Scientist: A tryptophan on one strand of our target, ADP-ribosylation/crystallin J1, lies against several side chains of an antibody Fv.

The target sequence is: MSSQPATTTLWRPTGPKELDLVRQSGWHAWPPRLPEQPIFYPVLNEDYAIRIARDWNVKHDGAGFVTRFEVESEFLSRYPVQQVGGRTILELWVPAEELDEFNAHIVGEIRLTHEFSHREAPVPEGEGPVAGEPAAGAPHT

The starting design is: VH: DVQLQESGPGLVKPSQSLSLTCSVTGYSNISSMVLSWIRQFPGNKLEWMGYIINKDHTYFNPSLKSRFSITRDTSKNQFFLKLNSVTTEDTATYYCTRIEGSFMAPIFWGQGTSVTVSS VL: DIQLTQTTSSLSASLGDRVTISCRASQDIKDKLNWYQQKPDGTVKLLIYYADNLQSGVPSRFTASGSGRDYSLAISNLEQEDIATYFCQQGKIIPLTFGGGTKLEIK

Co-folded model of the target and the binder:
């Protein structure tokens, strides 16, 4: 390819069930949302994704994972950045009805970058999960 | 800081439509705001009615889906509730709220507006 | 739908006491449980989000705990201003649902 569109890096903390569905897609797509959990939450900050995966996903799912993926920046301009709680807690709110289209604008593969289990170090003080926690594990329930 | 204020008629007749306005002040851009309507019946029971998110996607309590809508006007910084075919069972205090986070918390609440459905 | 049960509808306590208000969900809600205070004038405030995180501006005498299906709110060193009805609310799935409330009175 002699050129390609600009991309924005996004992260998503997730559990084993959702990760397995991403793996089954060939690392190309996020699975559909359950009707009762109609919003997909990618995040714009790796440290936030790490905290959720390490603290929330390990607690509730037995393991936590951080994924990283690229999306065409022009497409993402349709989603306002939601700042939740702290200054570095930045996320997008993607309606379930748009998730298929969102997946079609992922450039390259969804990559696993971090893995946590119930044996990892204690939760860092002062920066627990805050508003805007991604709905990890939601679609496979 | 963001403030939410409900307004509209306090009395509506059965079978008519209830229309309420939520005015947002202390902030400039409601296009990204997640707003929810919650009502409280006599006897204190709270019921989530629905929310509206970016690009006007709406999600409603199944008990109200066919009668209920939420819209917004970003030029006026206002959100609207419409509830059709009301009965006396729709008598309640209506709150507009801002939702935050994937834990879906109504973090900011308006003061509420009392609506009585009576002939 | 997820039902939330607050088995105690009313509590009476003295100034300086510690009280605990319980909330039980009909299924695992994975810490997506929030607590609210409604004053007698109808004003509602978020106290606790995500099971045990204290909302900004809420006194530290409010604490919370729980996971899975069972959650609790504790209020230490009760003050007159704590006269209110306390509600839990789950945010795991829509419809969002609330507990029936626990009214706290100070004698």
């Amino acid at each position: 390819m002699s050129s390609q569109p600009a991309t924005t890096t996004l992260w998503r903390p997730t559990g084993p069930k959702e990760l397995d569905l991403v793996r089954q897609s060939g690392w190309h797509a996020w699975p559909p949302r359950l009707p009762e959990q109609p919003i997909f939450y990618p995040v714009l900050n790796e440290d936030y994704a790490i905290r959720i995966a390490r603290d929330w996903n390990v607690k509730h799912d037995g393991a936590g994972f951080v994924t990283r993926f690229e999306v065409e920046s022009e497409f993402l301009s349709r989603y306002p950045v939601q700042q939740v709680g702290g200054r570095t807690i930045l996320e997008l709110w993607v309606p379930a009805e748009e998730l298929d289209e969102f997946n079609a604008h992922i450039v390259g593969e969804i990559r696993l970058t971090h893995e946590f289990s119930h044996r990892e170090a204690p939760v860092p003080e002062g920066e627990g999960p805050v508003a805007g926690e991604p709905a990890a594990g939601a679609p496979h329930t | 800081d963001v403030q939410l204020q409900e307004s509209g008629p306090g009395l509506v007749k059965p079978s008519q439509s209830l229309s309420l306005t939520c005015s947002v002040t202390g902030y400039s851009n409601i296009s990204s705001m997640v707003l929810s309507w919650i009502r409280q019946f006599p006897g204190n029971k709270l019921e989530w009615m629905g929310y509206i998110i970016n690009k006007d996607h709406t999600y409603f309590n199944p008990s109200l889906k066919s009668r209920f809508s939420i819209t917004r006007d970003t030029s006026k910084n206002q959100f609207f509730l419409k509830l059709n075919s009301v009965t006396t069972e729709d008598t309640a205090t209506y709150y507009c709220t801002r939702i935050e986070g994937s834990f879906m918390a109504p973090i900011f609440w308006g003061q509420g507006t009392s609506v009585t459905v009576s002939s | 739908d997820i039902q939330l049960t607050q088995t105690t509808s009313s509590l009476s306590a003295s100034l300086g006491d510690r009280v605990t208000i319980s909330c039980r969900a009909s299924q695992d809600i994975k810490d997506k449980l929030n607590w609210y205070q409604q004053k007698p004038d109808g004003t509602v405030k978020l106290l606790i989000y995500y099971a045990d995180n204290l909302q900004s501006g809420v006194p530290s005498r409010f604490t919370a705990s729980g996971s899975g299906r069972d959650y609790s709110l504790a209020i230490s060193n009760l003050e007159q201003e704590d006269i209110a009805t306390y509600f839990c609310q789950q945010g795991k799935i829509i419809p969002l649902t609330f507990g029936g409330g626990t009214k706290l009175e100070i004698k």

Colleague: That is W93. Numbering runs sequentially along each chain; antibody residues are marked VH or VL, and unmarked ones are the target's. Every structure and binding effect here is a model's estimate, not a measurement.

Scientist: What happens with VH I53S? That CDR-H2 isoleucine rests against I39, W93 and P95.

Colleague: It is a far poorer predicted binder, with no reliable pose, so the starting design stays. Serine is probably too small and polar to fill that hydrophobic patch.

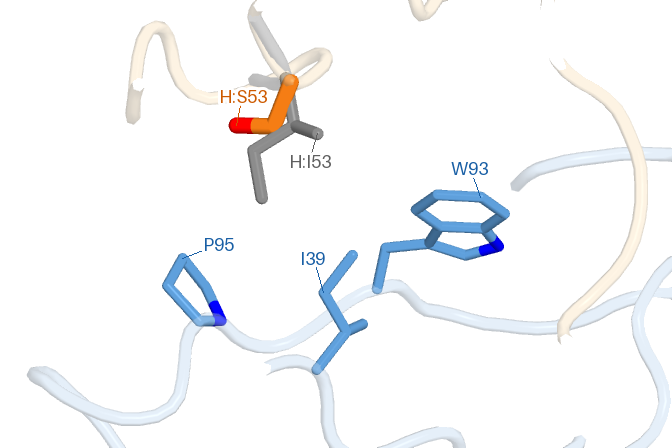
VH I53S, overlaid on the earlier pose near I39, W93 and P95, with the old side chain gray, the new orange and target residues blue. Only one of the repeated predictions is pictured each time, with dashes for its possible hydrogen bonds; the discussion ignores those that don't recur across predictions.

Scientist: And VH S32D+VL K30R+VL K32F+VL D52S? VH S32 touches P80 and hydrogen-bonds to Q82 through its backbone. Both lysines meet W56, VL K30 also touches H60, and VL K32 pairs with E133. VL D52 has no lasting contact.

Colleague: Predicted affinity increases, making this the best design so far. VL R30 adds a salt bridge to D61, while VL F32 stays on W56 without the E133 pairing. The other positions' contacts are unchanged. Arginine's reach and phenylalanine's ring may both help, but neither is isolated.

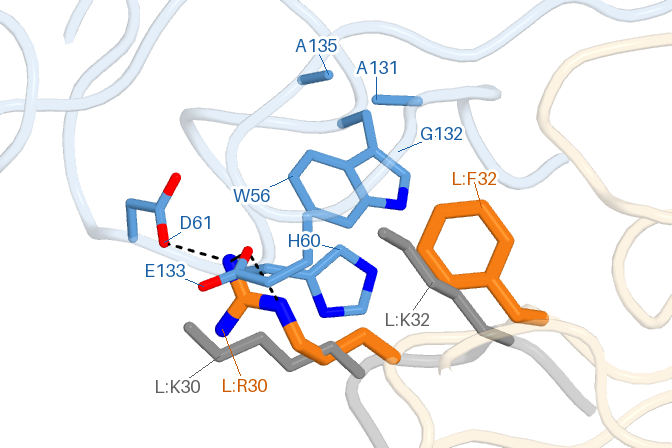
VL K30R and VL K32F beside W56, H60, D61 and E133.

Scientist: How about VH Y51S+VH R98K+VL D31E? VH Y51 lies against I39, VH R98 has no stable contact, and VL D31 bonds with K59 and H60.

Colleague: That mutant ranks lower and is dropped. VL E31 keeps the aspartate's contacts and VH K98 gains none, but VH S51 loses I39. The missing ring is a plausible, unproven cause.

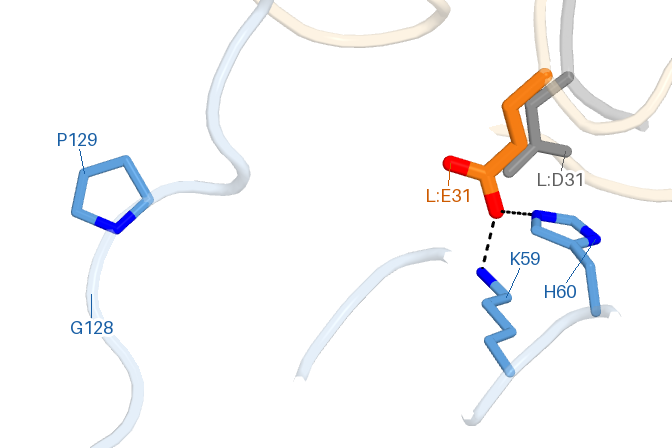
VL D31E beside K59 and H60.

Scientist: Consider VH D32S+VL R30S+VL S52D. VH D32 meets P80 and Q82, VL R30 meets W56, H60 and D61, and VL S52 makes no regular contact.

Colleague: This is a predicted loss, so we keep the previous residues. VL S30 still meets W56 and H60 but loses the D61 salt bridge. That suggests the bridge matters, although the two reversions could contribute.

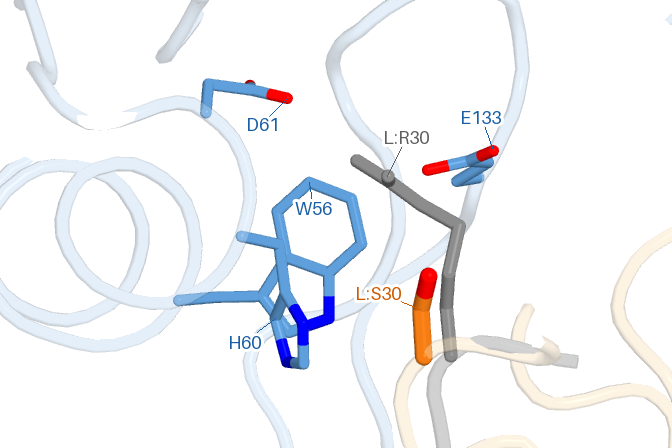
VL R30S near W56, H60 and D61.

Scientist: What about VH F103Y, in CDR-H3, where phenylalanine leans on V84?

Colleague: The ranking is essentially unchanged, and the swap isn't kept. Tyrosine also leans on V84, and VL N53 picks up P129. The hydroxyl seems to add little.

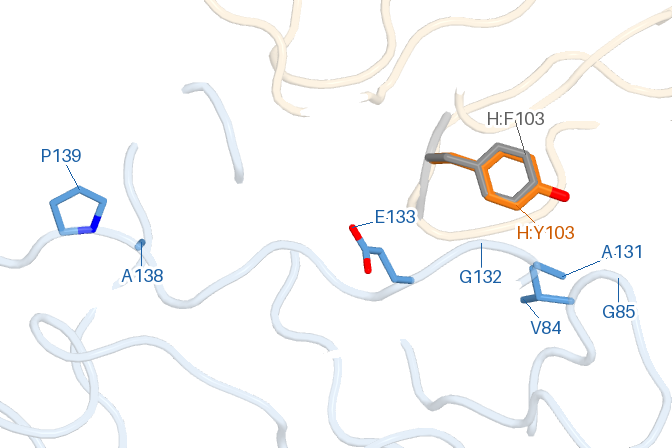
VH F103Y beside V84 and G85.

Scientist: And VH K55R? The lysine only grazes R78.

Colleague: It is predicted to bind more tightly and becomes the best design so far. The arginine lies along R78, Y79 and E98, forming a salt bridge with E98. Nearby, VH I53 gains contact with P95, and VH H57 loses a hydrogen bond to E97. The bridge and packing apparently outweigh having a positive charge near R78.

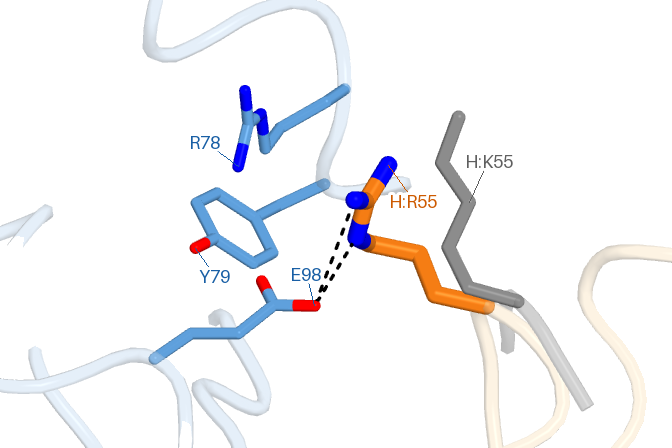
VH K55R among R78, Y79 and E98.

Scientist: Take VH R55E+VH G101K+VL D31N. VH R55 pairs with E98, VH G101 skims V84, E91 and W93, and VL D31 bonds with K59 and H60.

Colleague: Predicted affinity decreases sharply, no dependable pose emerges, and the mutant is discarded. The swaps remove the charges behind both salt bridges and add bulk at a glycine. Any of them could be responsible.

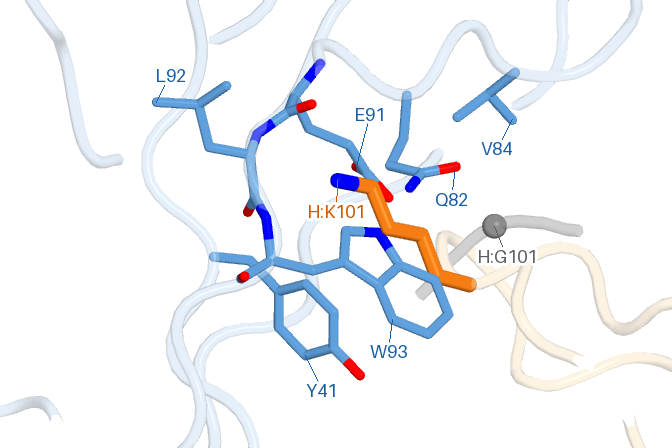
VH G101K, overlaid on the earlier pose near V84, E91 and W93.

Scientist: What does VL Y49H do? This framework tyrosine has no persistent target contact.

Colleague: It ranks about level, so tyrosine stays. Histidine finds no partner either, which may explain the indifference, though VH S102 gains a hydrogen bond to E91.

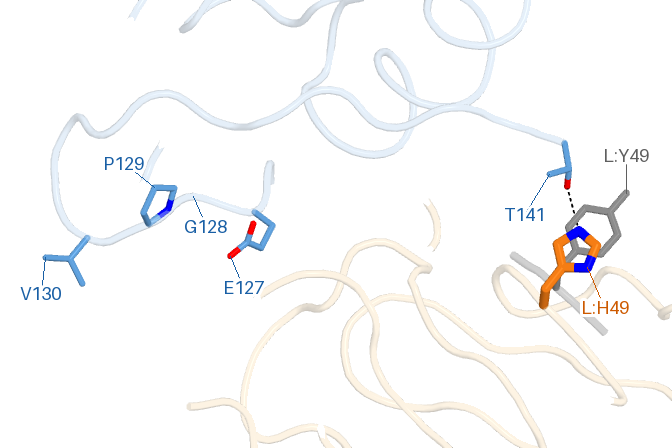
VL Y49H with target residues E127 to V130.

Scientist: How does VH M104L+VL F32I+VL I94D fare? VH M104 touches W93 and VL F32 touches W56. VL I94 lies against E36 and P38, with a backbone-to-backbone hydrogen bond to E36.

Colleague: Predicted binding hardly moves, and nothing carries forward. VH L104 keeps W93, VL I32 trades W56 for P134, and VH Y59 gains I39. VL D94 retains the old contacts, perhaps because a backbone bond asks little of the side chain.

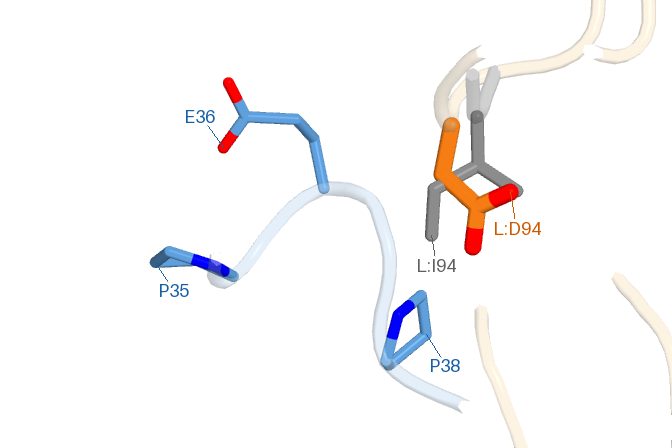
VL I94D beside P35, E36 and P38.

Scientist: And VL I93L, where the CDR-L3 isoleucine sits against E36 and Q37?

Colleague: It is a comparable predicted binder, so isoleucine remains. Leucine covers the same residues, suggesting that the branching pattern matters little.

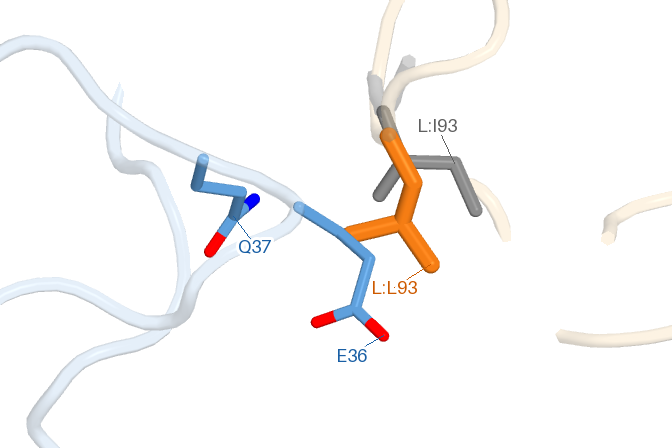
VL I93L beside E36 and Q37.

Scientist: What of VL N53S? That CDR-L2 asparagine holds no consistent contact.

Colleague: There is no clear predicted gain or loss, and we leave it out. Serine doesn't engage the target either.

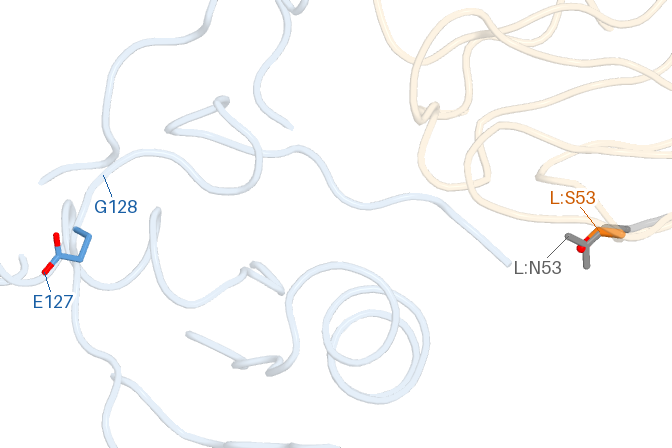
VL N53S with E127 and G128.

Scientist: Suppose VH F103N replaces the ring that rests on V84.

Colleague: The mutant ranks much the same and isn't adopted. Asparagine loses V84, while VH S102 gains a hydrogen bond to E91. Either the ring contributes little or that bond compensates.

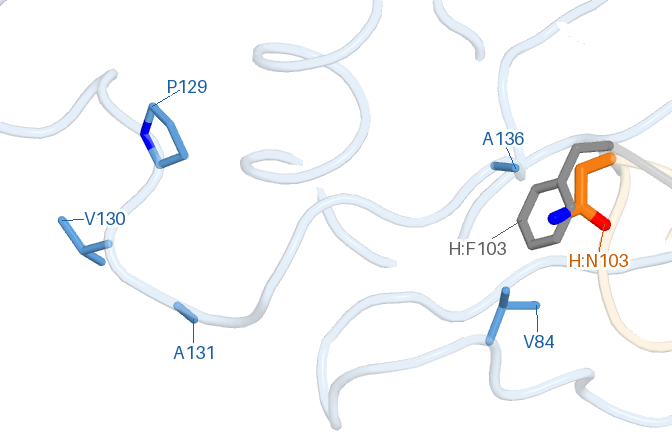
VH F103N with V84, P129, V130 and A131.

Scientist: What about VH N54H+VH F103Y+VL Y50L? VH N54 touches P80 and hydrogen-bonds to the W93 backbone. VH F103 meets V84, and VL Y50 both touches and hydrogen-bonds to W56.

Colleague: A predicted gain makes this the best design so far. VH H54 keeps asparagine's contacts and adds Y79 and P95. VH Y103 stays on V84, and VL L50 leaves W56 for G132, E133 and P134. VH R55 gains a hydrogen bond to the R78 backbone but loses Y79, and VH Y59 gains I39 as VH I53 loses I39 and P95. Since VH F103Y alone was neutral, the histidine's broader packing or the leucine's new footing seems the likelier cause.

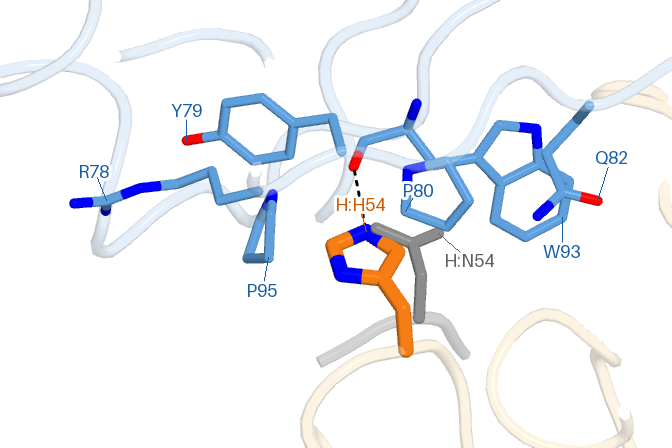
VH N54H among Y79, P80, W93 and P95.

Scientist: And VH G101K by itself? The glycine just brushes V84, E91 and W93.

Colleague: It is predicted to bind far more weakly, with no trustworthy pose, so glycine stays. There is probably no room for lysine against those strands, even with E91 as a possible partner. This swap could also account for the earlier loss in the mutant containing it.

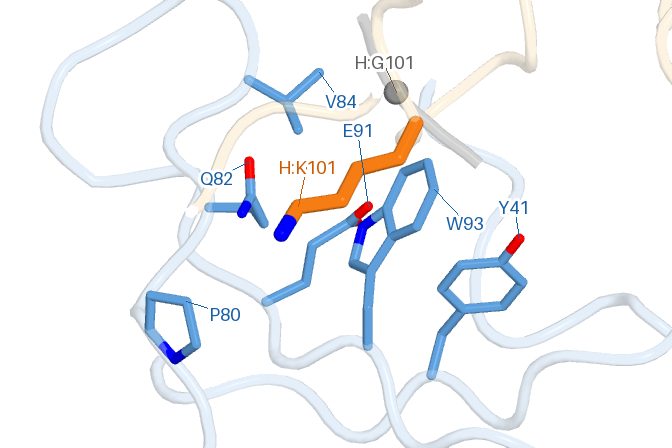
VH G101K, overlaid on the earlier pose near Y41, V84, E91 and W93.

Scientist: How about VH M104L+VL F32W+VL N53H? VH M104 touches W93, VL F32 touches W56, and VL N53 now grazes P129 and G132.

Colleague: Predicted affinity holds roughly steady, so these aren't kept. VH L104 retains W93, and VL W32 adds A131 to W56. VL H53 only skims E125 and E127, and VL L50 loses G132. The small changes may cancel.

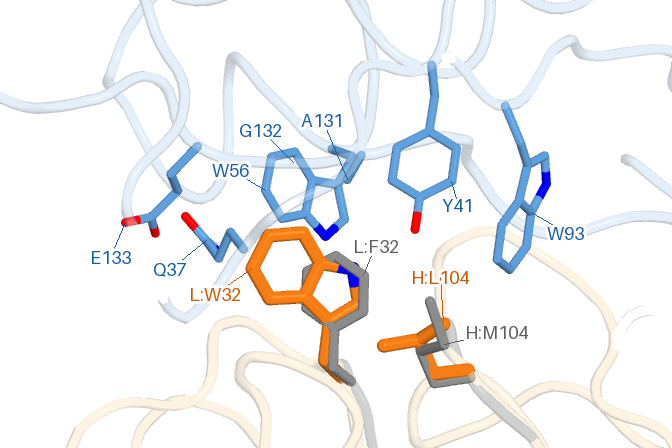
VL F32W and VH M104L with W56, W93 and A131.

Scientist: Which design comes out best overall?

Colleague: The one carrying VH S32D+VH N54H+VH K55R+VH F103Y+VL K30R+VL K32F+VL Y50L+VL D52S. It is a far better predicted binder than the start, with a confidently modelled interface.

Its sequence is: VH: DVQLQESGPGLVKPSQSLSLTCSVTGYSNISDMVLSWIRQFPGNKLEWMGYIIHRDHTYFNPSLKSRFSITRDTSKNQFFLKLNSVTTEDTATYYCTRIEGSYMAPIFWGQGTSVTVSS VL: DIQLTQTTSSLSASLGDRVTISCRASQDIRDFLNWYQQKPDGTVKLLIYLASNLQSGVPSRFTASGSGRDYSLAISNLEQEDIATYFCQQGKIIPLTFGGGTKLEIK

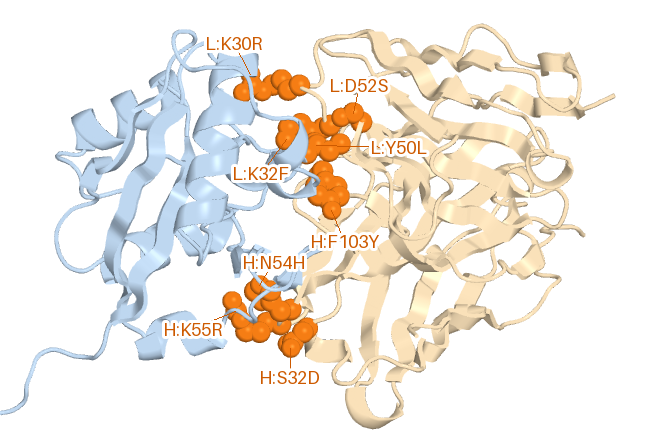
The final complex, with the target pale blue, the binder pale orange and side chains that differ from the start as orange spheres.

Scientist: So what does this target want from a binder?

Colleague: The predictions favor hydrophobic cover around W93 and I39, supplied by VH V34, VH Y51, VH I53 and VH M104, with glycine at VH 101. They favor arginine at VH 55 to reach E98. With less certainty, since the swaps came in groups, they favor arginine at VL 30 for D61, histidine at VH 54 beside P80 and leucine at VL 50 against P134. An acidic VL 31 complements K59 and H60, and a nonpolar VL 32 suits the region around W56. VH 103 and VL 93 look tolerant. Above all, the predictions argue against a small polar residue at VH 53 and a bulky charged one at VH 101.